# Mutations in a nanobody directed at a bacterial ABM domain-containing protein

Target, a bacterial ABM domain-containing protein: MIKVVFTYRTTKKDLPELMEKFAESGRNPKFHSEVTNQKIEMFQRTDGEDVYIVLDIYYNSREEFEERTRFERSLPEWNALWFVPDIKHTEVSVDVFDVL

Starting nanobody, numbered sequentially along the chain: EVQVVESGGGLVQPGGSLRLSCAASGFTSSSSALFVGWYRQAPGNQHERVAIIFGDIEGDYPDSVKGRFTISRDNAKNTGYLQMNSLKSEDTAVYYCATLGLGGGGGFVDYWGQGTQVTVSS

Structure prediction before any mutation:
């Protein structure tokens, strides 16, 4: 089992847009992979005007995480949602941990 | 099942106040950050975000409501609130509460209530 930790940085002004992308990513049936996570948790912290959103996502293996990532990035609608030219958030890091 | 129910709408005169409530149930998460968003839809228009709160962080309010509307939440009651002050006729709309939960695809999914009508009329 692994945990993947996504860290995003945005601002209070742009936070609504980031949250709406998370919601669309989950509700749109085109984005539903056969690989599902085991658990997902969302955390926040503030540093001045910066807002950090942290997602802890558990998968059975690295291979399942990679397969799901390839599926999502193969979809034009996914890329149009997440990889826009005027993106207002930063993906600060993606860290993978083994669960002991 | 996750259920979201809005309440507190009604008829009010311009300059008046209302407090909307958003009761969420059916979540099994004990302490996950609960996103609460308030949206409104006037006749003939698309829905508009009027406030969000994530954890303890209020998102930026749109200029149309900034300074007049305040979002809050009570995590112990699994309830969100929208305090609406200095109401104007253009605030007339159906107000929807949305919250975030885990969807069948393993991502976050928003859940919406049926809406509560707010009418500001002299």
């Amino acid at each position: 089992m692994i945990k993947v930790v996504f860290t995003y940085r945005t601002t209070k002004k742009d936070l609504p847009e980031l949250m709406e992308k998370f919601a669309e990513s989950g509700r749109n049936p085109k984005f539903h992979s056969e690989v599902t996570n085991q658990k997902i948790e969302m955390f926040q912290r503030t540093d001045g005007e910066d807002v950090y959103i942290v997602l802890d996502i558990y998968y059975n293996s690295r291979e399942e995480f990679e397969e799901r990532t390839r599926f999502e990035r193969s979809l034009p609608e996914w890329n149009a949602l997440w990889f826009v030219p005027d993106i207002k958030h930063t993906e600060v890091s993606v860290d993978v941990f083994d669960v002991l | 099942e996750v259920q979201v129910v809005e309440s507190g709408g009604g008829l009010v005169q311009p300059g008046g106040s209302l407090r909307l409530s958003c009761a969420a149930s059916g979540f099994t998460s004990s302490s996950s950050a609960l996103f609460v968003g308030w949206y409104r839809q006037a006749p003939g228009n698309q829905h508009e975000r009027v406030a969000i709160i994530f954890g303890d962080i209020e998102g930026d309010y749109p200029d149309s409501v900034k300074g007049r509307f305040t979002i809050s939440r009570d995590n112990a009651k699994n309830t969100g609130y929208l305090q609406m002050n200095s109401l104007k006729s253009e605030d007339t709309a159906v107000y929807y509460c949305a919250t975030l939960g885990l969807g069948g695809g393993g991502g976050f999914v928003d859940y919406w209530g049926q809406g509560t009508q707010v009418t500001v009329s002299s």

All structures here are computed, and every effect on binding is a prediction drawn from them, not a measurement.

1. G106->K + V109->W is predicted to weaken binding. In the parent sequence, the CDR3 backbone at G106 hydrogen-bonds to target N37, while V109 rests against target G26 and R27. The larger side chains may crowd these close approaches, but the variant has no reliable pose to confirm this.

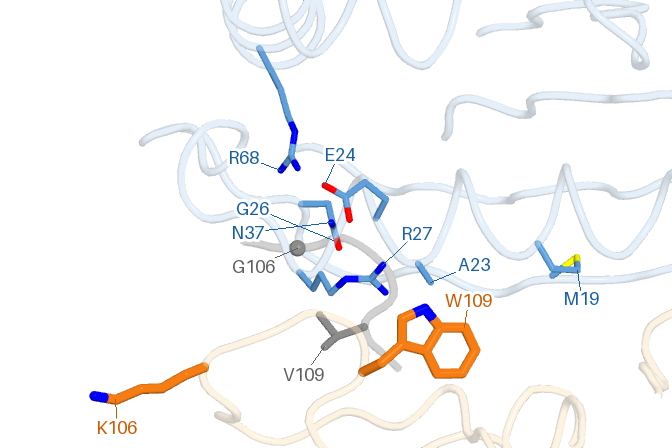
G106->K + V109->W overlaid on the parent pose near target G26, R27 and N37, with old side chains gray, new ones orange and target residues blue. The close-ups each come from a single predicted structure, whose polar contacts are dashed; the text counts only contacts that most of the models share.

2. With I57->T + G106->Y + D110->S, predicted affinity is lower. Binder I57 originally contacts target K12, L15, Q44 and V51, and binder D110 forms a salt bridge with target R27. The new contacts are uncertain, though threonine offers less nonpolar surface and serine cannot supply the charge.

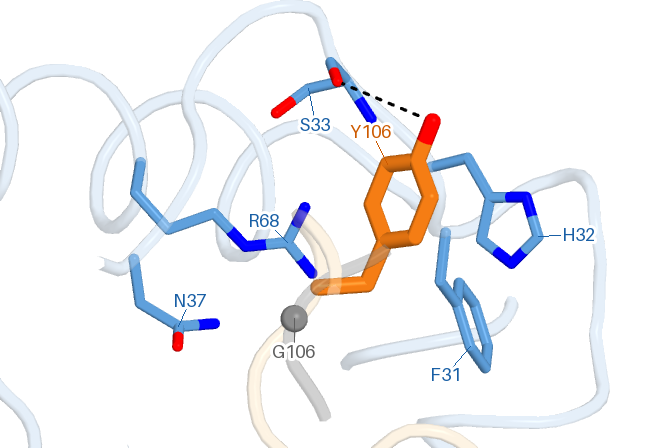
G106->Y beside target H32, N37 and R68.

3. F54->G + F108->L is predicted to bind worse. Both phenylalanines cover largely hydrophobic surface: F54 meets target M19, M42, Q44 and I53, and F108 meets target I40, M42 and L55. Removing the rings plausibly costs packing, although the variant cannot be placed with confidence.

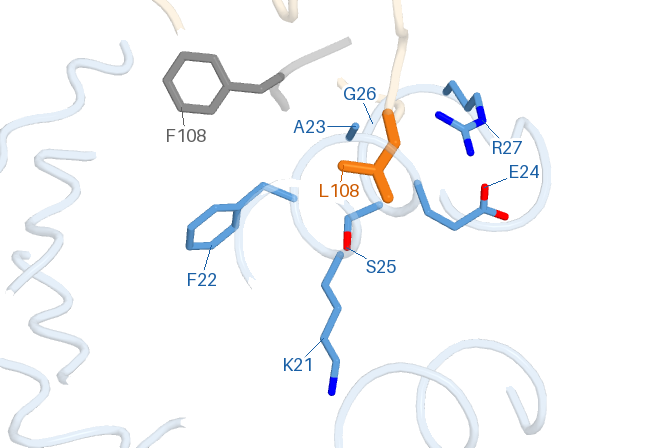
F108->L overlaid on the parent pose near target F22, G26 and R27.

4. I57->D + V109->D makes the modelled interaction weaker. No dependable pose emerges. The carboxylates could lie near target K12 and R27, but they replace nonpolar contacts, and burying charge beside target L15 and V51 is probably costly.

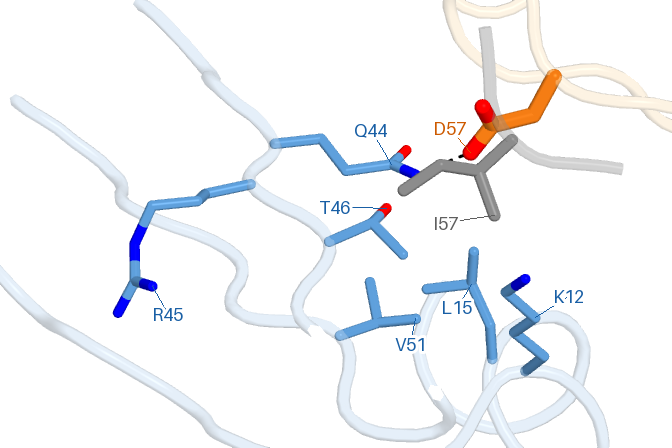
I57->D among target K12, L15, Q44 and V51.

5. D56->E + F108->D is predicted to impair binding. Binder D56 only grazes target Q44 at this stage, whereas F108 occupies a hydrophobic patch poorly suited to aspartate. That makes F108->D the likelier cause, though neither mutation is isolated and the pose is unresolved.

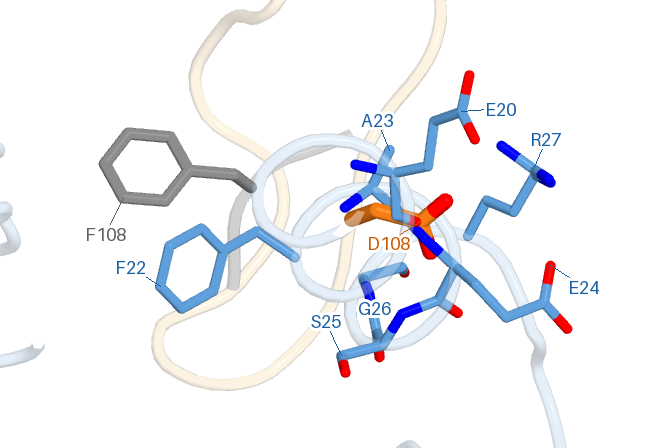
F108->D overlaid on the parent pose near target F22, A23 and G26.

6. F35->Y is predicted to strengthen binding and enters the parent sequence. This CDR1 ring lies against target M19 both before and after. Tyrosine preserves the aromatic contact with methionine and adds a hydroxyl, but no new contact explains the gain.

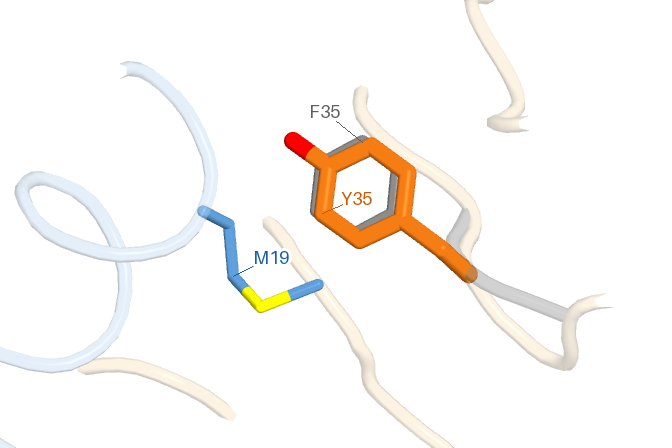
F35->Y next to target M19.

7. For I52->V + L102->I + F108->V, predicted affinity is much lower. Binder I52 normally touches target L15 and P16, while L102 and F108 share target I40. The shorter valines may fail to reach these surfaces, but the variant's placement is uncertain.

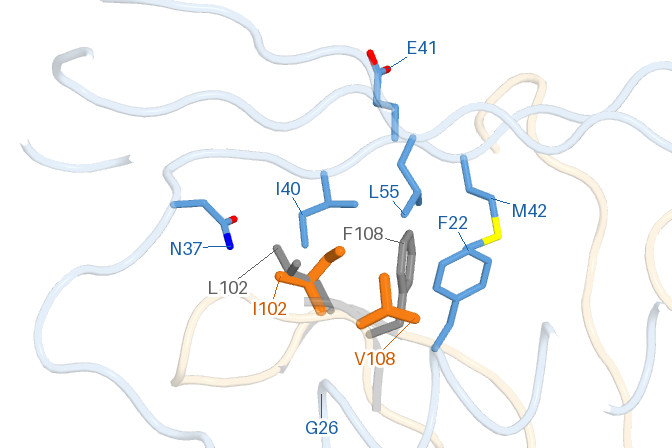
F108->V + L102->I near target I40, M42 and L55.

8. F108->M alone is predicted to weaken binding greatly. Methionine is hydrophobic, yet the variant yields no trustworthy pose. The target patch of I40, M42 and L55 therefore seems to need the broad, rigid shape of the ring as well as its nonpolar character.

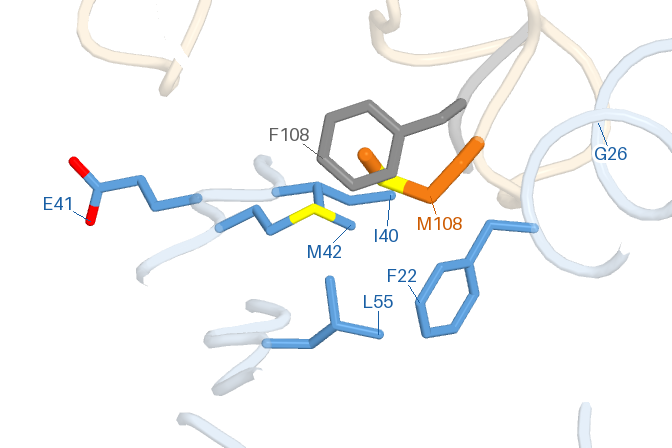
F108->M facing target F22, I40, M42 and L55.

9. G59->I + D60->Y + G107->D is predicted to bind far worse. In the parent sequence, both glycines skim the target, and D60 touches target K13 and makes a backbone hydrogen bond with target K12. Added bulk may displace this stretch of CDR2, but without a reliable pose the cause stays open.

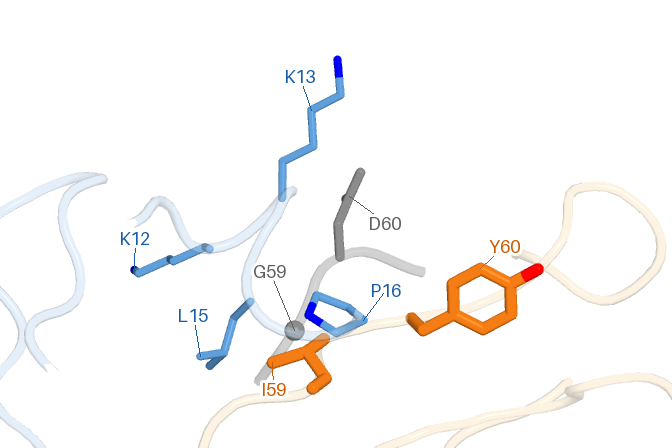
G59->I + D60->Y beside target K12, K13, L15 and P16.

10. After V36->I + I57->G + D60->G, the modelled interaction gets much weaker. Binder V36 has no persistent contact, but I57 nestles among target K12, L15, Q44, T46 and V51. The glycines remove side-chain packing and may loosen CDR2, although the resulting arrangement is undetermined.

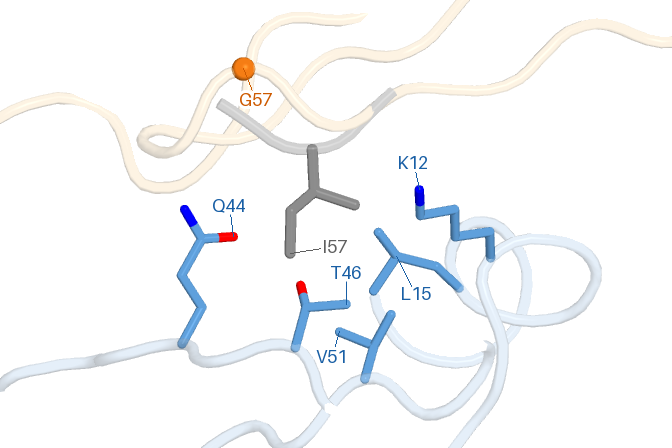
I57->G overlaid on the parent pose near target K12, L15 and V51.

11. S31->I + E58->I is predicted to impair binding. Binder S31 makes no lasting contact, and E58 only brushes target K12. Losing an acid near that lysine could matter, but these sparse contacts and the variant's uncertain pose explain little.

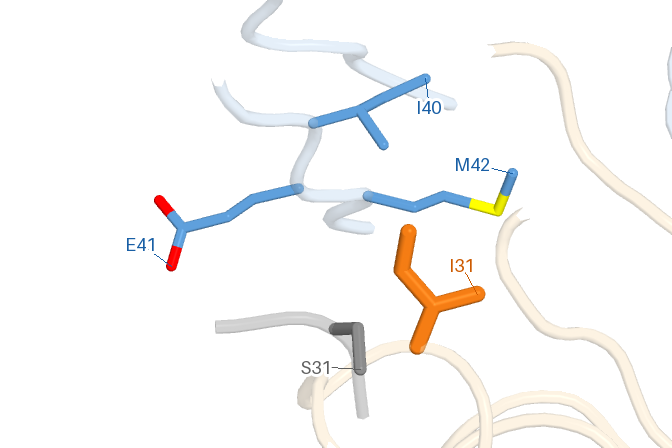
S31->I overlaid on the parent pose near target I40, E41 and M42.

12. D60->E + L100->F + G107->R is predicted to improve binding, and all three mutations are carried forward. Where L100 reaches only target A23, F100 also covers M19, F22 and M42. R107 lies against target S25, G26 and W78, hydrogen-bonds to the F31 backbone and forms a salt bridge with E72, despite the like charge of target R68 nearby. These CDR3 gains probably outweigh the losses, which include the backbone bond from position 60 to target K12 and the salt bridge from binder R49 to target E20. No single mutation can be credited.

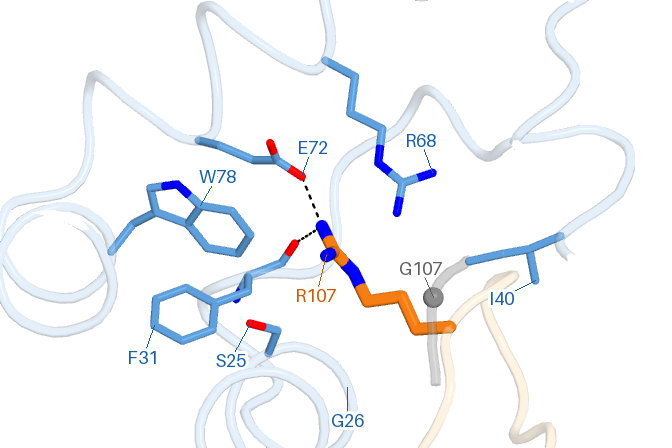
G107->R among target F31, R68, E72 and W78.

13. V36->I + F54->L + G103->T lowers predicted affinity. L54 keeps target L15, M19 and Q44 and adds a backbone bond to Q44, but no longer reaches M42 or I53. The pose shifts, and binder D56 loses its hydrogen bonds to target Q44 and T46. Since I36 and T103 make no steady contact, the smaller residue at 54 is the likeliest cause.

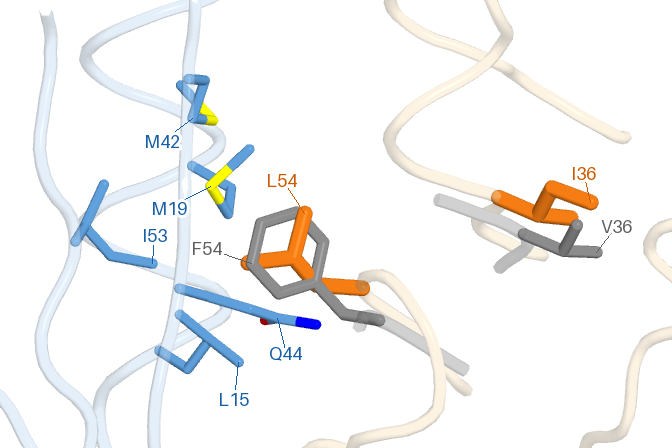
F54->L + V36->I with target M19, M42, Q44 and I53.

14. S32->P + L102->I is predicted to bind much worse. I102 sits more firmly on target I40 than leucine does, but binder F54 moves from target M42, Q44 and I53 toward P16. Proline, which itself makes no stable contact, may act indirectly by constraining CDR1. The contacts do not account for the size of the drop.

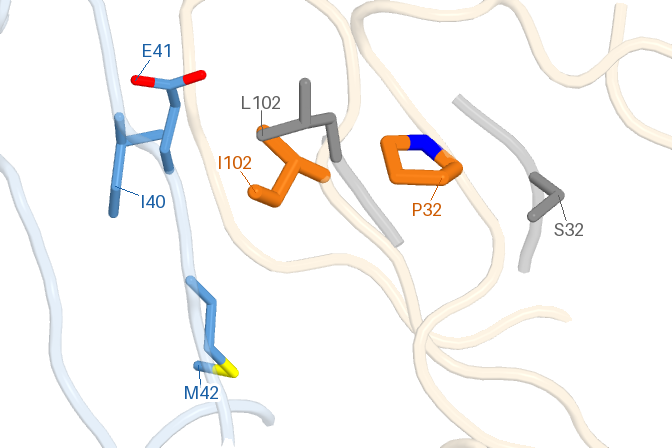
L102->I + S32->P near target I40, E41 and M42.

15. With F54->L + E58->I + G103->T, the modelled interaction gets weaker. L54 again misses target M42 and I53, I58 just grazes target K12, and T103 stays clear. Binder D56 loses hydrogen bonds to target Q44 and T46, and F100 leaves target M42. Recovering the salt bridge between binder R49 and target E20 apparently does not compensate.

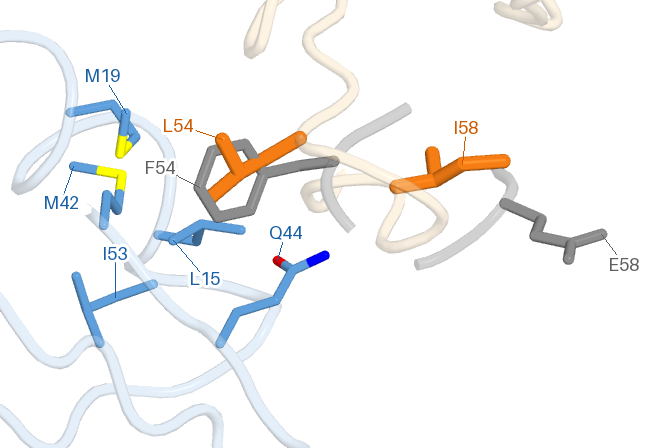
F54->L + E58->I with target L15, M19, M42 and I53.

16. D56->N is predicted to impair binding severely. The aspartate hydrogen-bonds to target Q44 and to both the side chain and backbone of target T46, whereas asparagine bonds only to Q44. Binder F54 also leaves target M42, Q44 and I53. Replacing a charged acceptor oxygen with a neutral donor group probably undoes an anchor on this target strand.

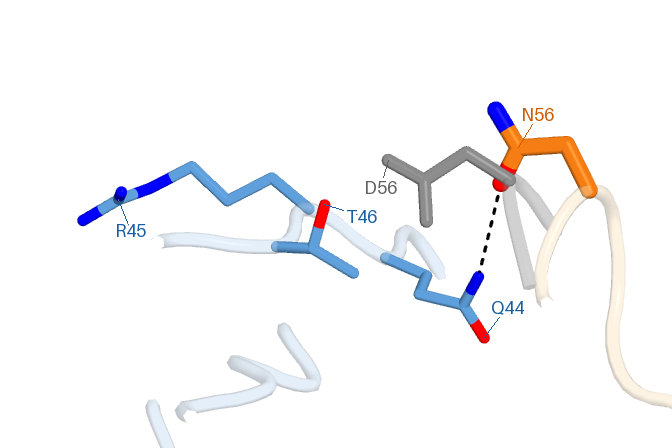
D56->N beside target Q44, R45 and T46.

17. G55->I + E60->D gives higher predicted affinity and becomes the parent sequence. I55 has no steady contact, and the restored D60 only brushes target K13. Elsewhere, binder Y35 regains target M19, and I52 and F54 settle onto target P16 as F54 leaves target M42 and Q44. The benefit may be indirect, through a reshaped CDR2.

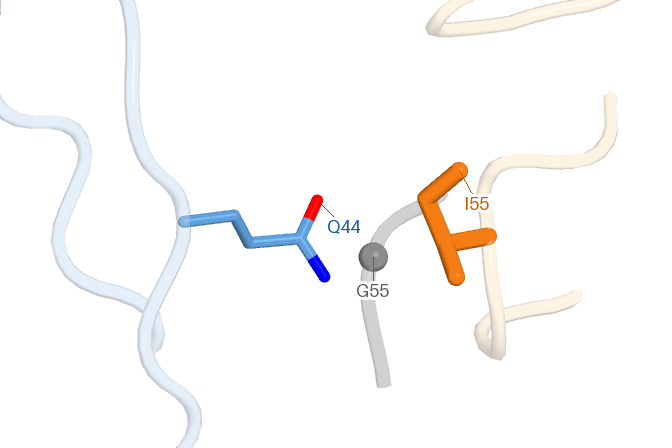
G55->I near target Q44.

18. F54->L + E58->I + G104->E is predicted to weaken binding sharply. L54 trades target P16 for Q44, I58 lightly meets target K12, and E104 finds no lasting partner. In CDR3, F100, F108 and V109 lose contact with target M42, E41 and G26, respectively, suggesting that the loop sits less snugly.

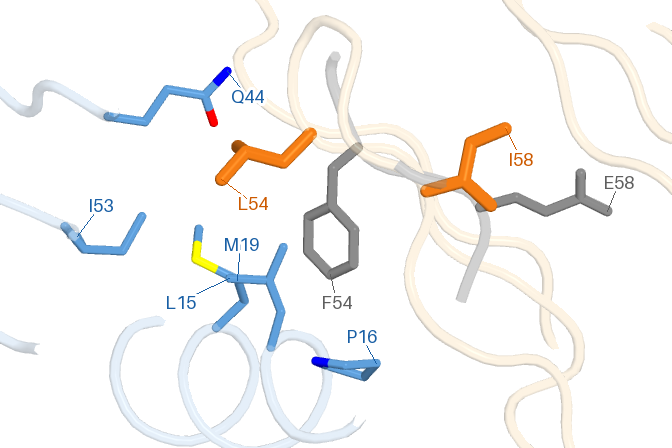
F54->L + E58->I with target L15, P16, M19 and Q44.

Variant 17 is the best overall. It differs from the start by F35->Y + G55->I + L100->F + G107->R, has a confidently modelled interface and is predicted to bind far better.

Final sequence: EVQVVESGGGLVQPGGSLRLSCAASGFTSSSSALYVGWYRQAPGNQHERVAIIFIDIEGDYPDSVKGRFTISRDNAKNTGYLQMNSLKSEDTAVYYCATFGLGGGGRFVDYWGQGTQVTVSS

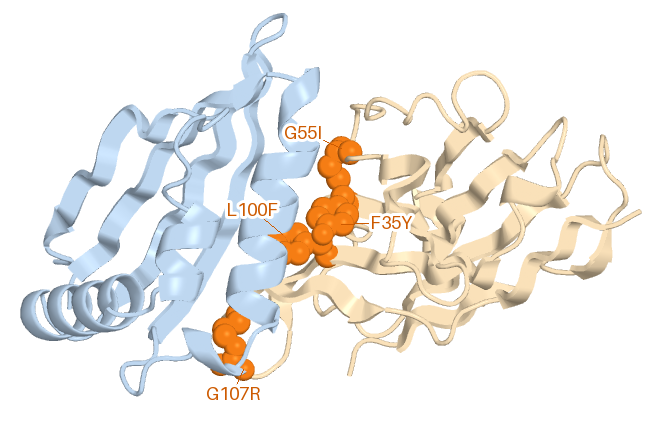
The final complex, with the target pale blue, the binder pale orange and side chains that differ from the start as orange spheres.

Against this target, the predictions favor aromatic rings over its hydrophobic helix and strand surfaces. Binder F108 on target I40, M42 and L55 is the clearest case. Y35 on target M19 is also supported by a single mutation, while F100 on target M19, F22, A23 and M42, and F54 on target L15, P16 and M19, are supported only in combinations. Around this core, they favor aspartate at binder position 56 for hydrogen bonding to the target strand at Q44. Less directly, they support nonpolar I57 against target K12 and V51, acidic D110 opposite target R27, and arginine at 107, which ends up against target H32. They disfavor replacing the rings with aliphatic side chains, neutralizing D56, and putting charge or glycine at hydrophobic contacts.